Changing a minibinder for a Streptomyces SMI1/KNR4 family protein

Target, an SMI1/KNR4 family protein from Streptomyces: MTIESAGVDWLESLANAVDWGTKRVLQVDWTGVEGRLGYRLPSDYKRLVERFGKGTFDDGYIDLHAPEDLAAWASFHEQTGALPWASNDQELLLCWVTDAADPDTWPVCVMEVSEDDGDRFECTATELILQMLTDPQHPHTIPADYTSHWFVPEGSPYRLAPPGF

Starting binder: SKRDEIRRRMKERIARVRELIDAAREARREIERLAPRADPDDPDDRDDIRRLVREYSANLQYLRRARDDLYSFYLRLLAQIPQ

All structures and effects on binding described here are computed predictions, not measurements.

1. What does R28E+I31L do in the binder's first helix? Prediction: It is expected to reduce affinity sharply. Arg28 pairs with target Asp58 and lies against Tyr146 and Trp150, while Ile31 touches target Leu160 and Pro162. The variant has no reliable placement. Putting a negative charge near an aspartate may hurt, but the two changes cannot be separated.

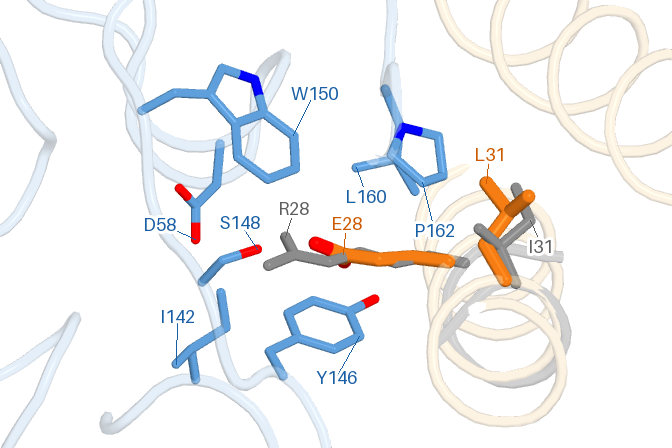
R28E+I31L near target Asp58, Tyr146 and Leu160, with old side chains gray, new ones orange and target residues blue. Here and below, any dashes link polar atoms that lie close in one sampled model; the discussion ignores those that don't recur across predictions.

2. How does R46F+A79F fare in the second helix? Prediction: The effect is strongly negative. Binder Arg46 rests against target Phe165, and binder Ala79 has no lasting contact. With two phenylalanines the complex becomes uncertain, perhaps because one ring lacks room.

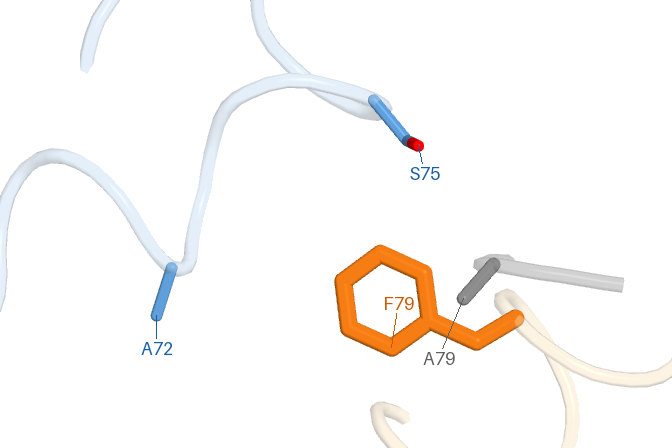
A79F beside target Ala72 and Ser75.

3. What follows from V17I+I31Y in the first helix? Prediction: A large drop in affinity is expected. Binder Val17 touches target Glu91, and binder Ile31 meets target Leu160 and Pro162. Tyrosine may be too bulky there, though without a dependable structure this is a guess.

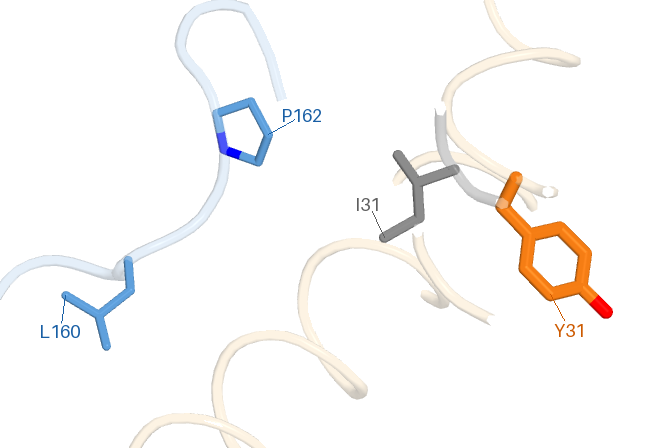
I31Y beside target Leu160 and Pro162.

4. What about I14M+R25E, in the same helix? Prediction: The pair is expected to reduce affinity. Binder Ile14 lies against target Glu91, and binder Arg25 forms a salt bridge with target Asp89. The variant cannot be placed confidently, so the cause is unclear and the starting binder remains the working design.

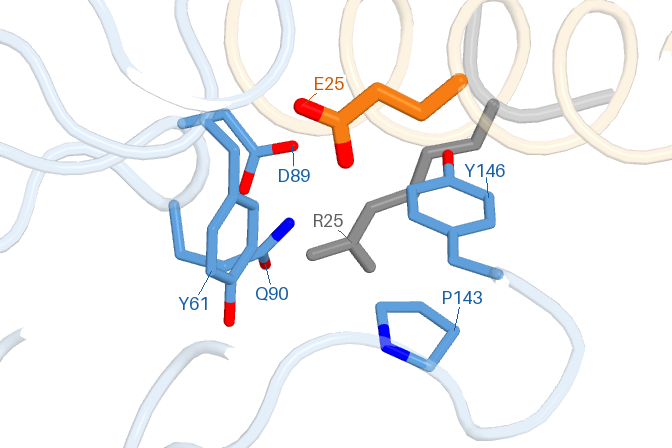
R25E near target Asp89 and Pro143, with the variant overlaid on the earlier pose.

5. How does L60K+L63Q affect the second helix? Prediction: The effect is positive, and this becomes the working design. Leu60 only touches target Asp59, whereas Lys60 also hydrogen-bonds to its backbone, pairs with target Asp89 and meets Tyr158. Gln63 hydrogen-bonds to target Glu91, where Leu63 has no stable contact. Polar side chains probably suit this acidic patch better.

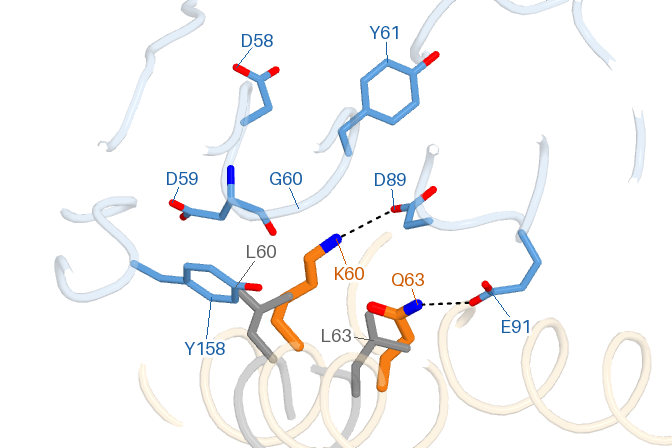
L60K+L63Q among target Asp59, Asp89, Glu91 and Tyr158.

6. What does R7K+E32F do in the first helix? Prediction: It is expected to enhance affinity, and both changes are kept. Lys7 retains Arg7's salt bridge to target Asp116 but not its contacts with Ser114. Position 32 leaves target Tyr146 and Thr147 for Leu160, Pro162 and Pro163, a nonpolar surface that plausibly welcomes a ring. Binder Arg28 switches from target Asp58 to Asp145.

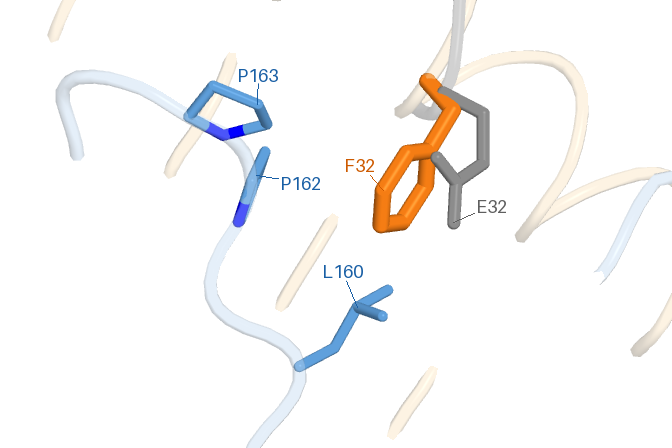
E32F by target Leu160, Pro162 and Pro163, with the old binder overlaid on the new pose.

7. What happens with R28I+R67Y, one change in each helix? Prediction: Expected affinity falls steeply. Binder Arg28 and Arg67 form salt bridges with target Asp145 and Asp63, respectively. Neither replacement is charged, which may explain why no convincing complex emerges.

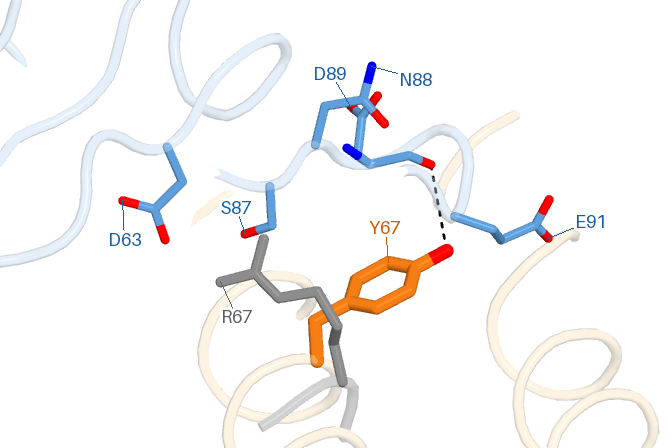
R67Y near target Asp63, Ser87 and Glu91.

8. How does Y74F fare in the second helix? Prediction: The effect is neutral, and Tyr74 stays. Phenylalanine still nestles against target Phe76 and Val113 but loses the hydrogen bond to the Val113 backbone, suggesting that the hydroxyl adds little.

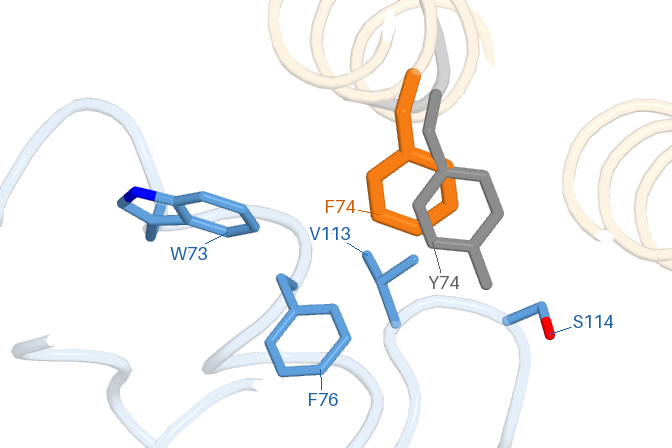
Y74F beside target Phe76 and Val113.

9. What comes of R3Y+I21F in the first helix? Prediction: The effect is positive, so both enter the working design. Tyr3 lies against target Gln79 and Asp116, giving up Arg3's hydrogen bond and salt bridge to them. Phe21 keeps Ile21's contact with target Asp89 and adds Glu91. Broader surface contact may outweigh the lost polar bonds.

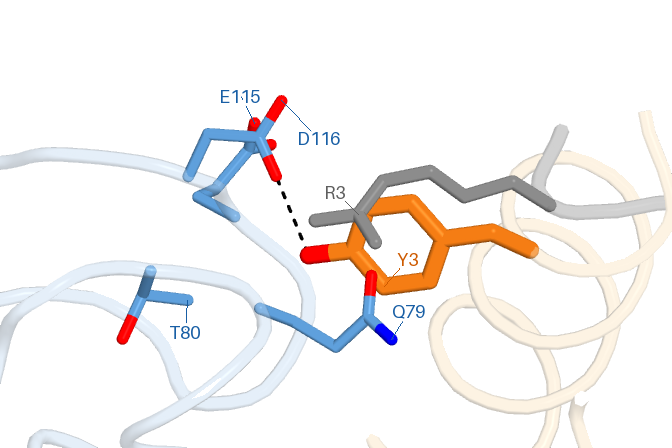
R3Y near target Gln79 and Asp116.

10. What does A79Y do near the binder's end? Prediction: It is expected to reduce affinity greatly. Binder Ala79 only grazes target Ser75, and tyrosine leaves the binding arrangement unresolved. Together with variant 2, this suggests that a large ring does not fit here.

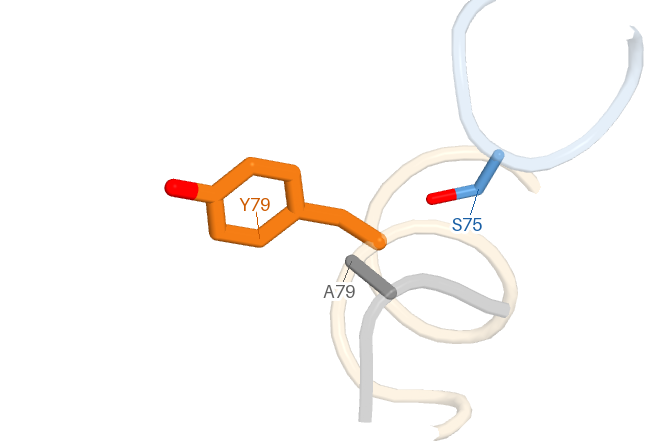
A79Y beside target Ser75.

11. How does R25D fare in the first helix? Prediction: It is expected to enhance affinity and is carried forward. Arg25's salt bridge with target Asp89 disappears, and Asp25 makes no persistent contact. Elsewhere, binder Arg18 pairs with target Glu112 and binder Phe32 reaches target Asp145, while other contacts lapse. The gain may be indirect, and the contacts do not explain the contrast with variant 4, which has glutamate here.

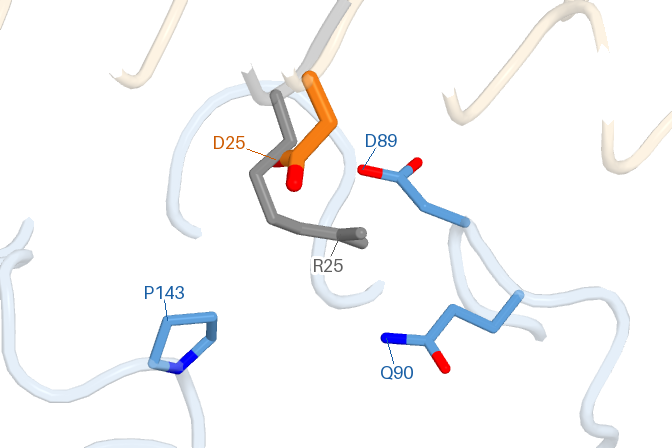
R25D near target Asp89, Gln90 and Pro143.

12. What about A35W+D39V, in the first helix and the connecting loop? Prediction: The effect is strongly negative. Ala35 touches target Pro162, but Trp35 lies against Gly164 and Phe165 instead. Val39 loses Asp39's faint contact with target Phe165. Binder Ile31 also leaves target Pro162, so the bulky tryptophan may be displacing this part of the interface.

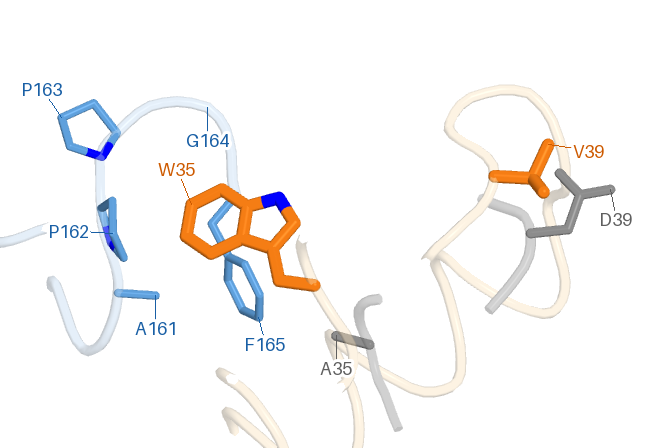
A35W+D39V along target Pro162, Gly164 and Phe165.

13. What follows from K60R+R64H in the second helix? Prediction: Affinity is expected to decline, so the working design stands. Arg60 keeps Lys60's salt bridge to target Asp89 and adds contacts with Asp59 and Tyr158. His64 trades Arg64's salt bridge to target Asp59 for hydrogen bonds to Asp89 and Tyr158. Losing a positive charge among acidic residues may be the cost.

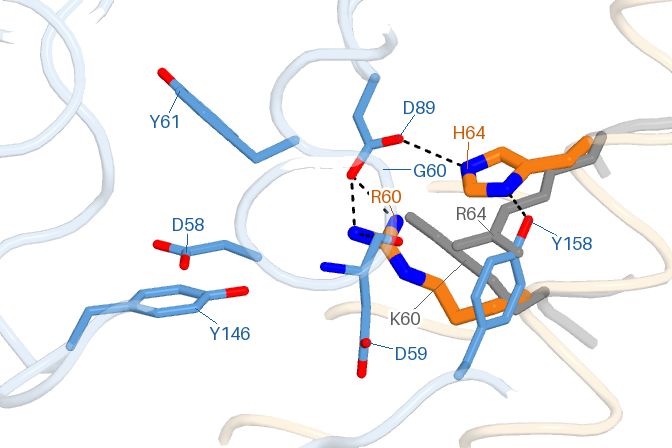
K60R+R64H among target Asp59, Asp89 and Tyr158.

14. How does I14M+V17L affect the first helix? Prediction: The effect is positive, and the pair is kept. Like Ile14, Met14 touches target Glu91, Val113 and Ser114; like Val17, Leu17 touches target Glu91. The longer side chains may fit more snugly. Binder Arg18 and Arg64 gain salt bridges to target Glu91 and Glu154, respectively, though some hydrogen bonds vanish. Met14 is thus acceptable in this setting, despite variant 4.

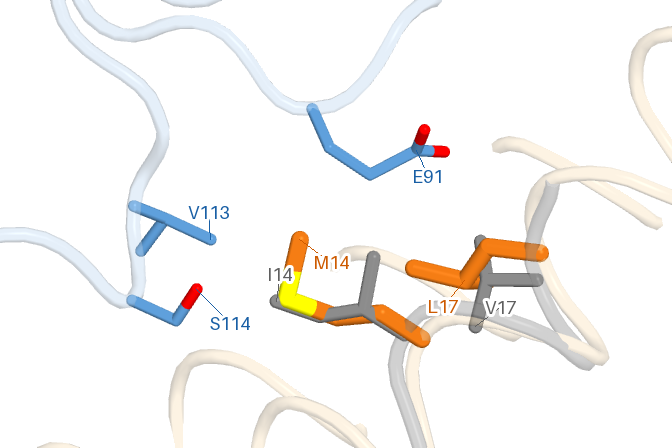
I14M+V17L beside target Glu91, Val113 and Ser114.

15. What does A35M+Y56H do, with one change in each helix? Prediction: Affinity is expected to stay about level, and neither change is adopted. Position 35 moves from target Pro162 to Phe165. His56 preserves Tyr56's hydrogen bond to target Asp59 and its contact with Leu160. Gains and losses elsewhere appear to cancel.

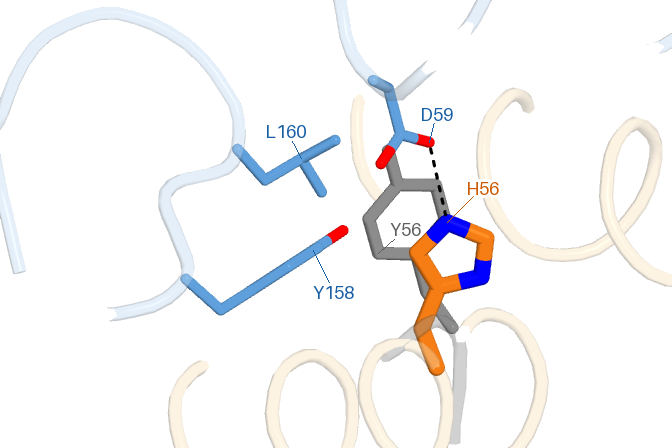
Y56H near target Asp59, Tyr158 and Leu160.

The best design is variant 14, carrying R3Y+R7K+I14M+V17L+I21F+R25D+E32F+L60K+L63Q. Its interface is modelled confidently, and its predicted affinity is far above that of the starting binder.

Final binder: SKYDEIKRRMKERMARLRELFDAADEARREIFRLAPRADPDDPDDRDDIRRLVREYSANKQYQRRARDDLYSFYLRLLAQIPQ

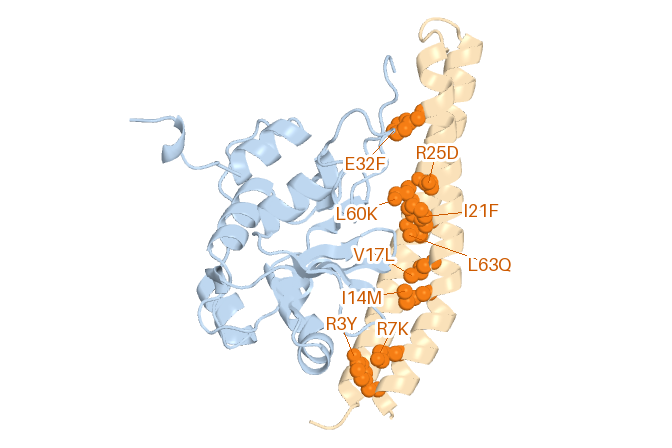
The final complex, with the target pale blue, the binder pale orange and side chains that differ from the start as orange spheres.

What does this target want from a binder? The predictions favor positive charges facing its acidic residues: binder Lys7 at target Asp116, Arg18 at Glu91 and Glu112, Arg28 at Asp145, Lys60 at Asp89, and Arg64 and Arg67 at Asp63. Binder Gln63 adds a polar partner for the target's Asp89 backbone, and position 56 a hydrogen bond to target Asp59.

They also favor nonpolar and aromatic contacts between and around those charges. Binder Ile31, Phe32 and Ile49 cover the target's stretch from Leu160 to Phe165, and Met14, Leu17 and Phe21 line target Asp89 to Glu91. Binder Tyr3 meets target Gln79, while a ring at binder position 74, with or without a hydroxyl, meets target Phe76 and Val113.

The predictions argue against large rings at binder position 79 and, less certainly, at 31 and 35, and against removing the arginines at 28, 64 and 67. Apart from A79Y, those warnings rest on paired changes. Not every salt bridge is worth keeping, since Asp25 is favored over arginine in the setting tested.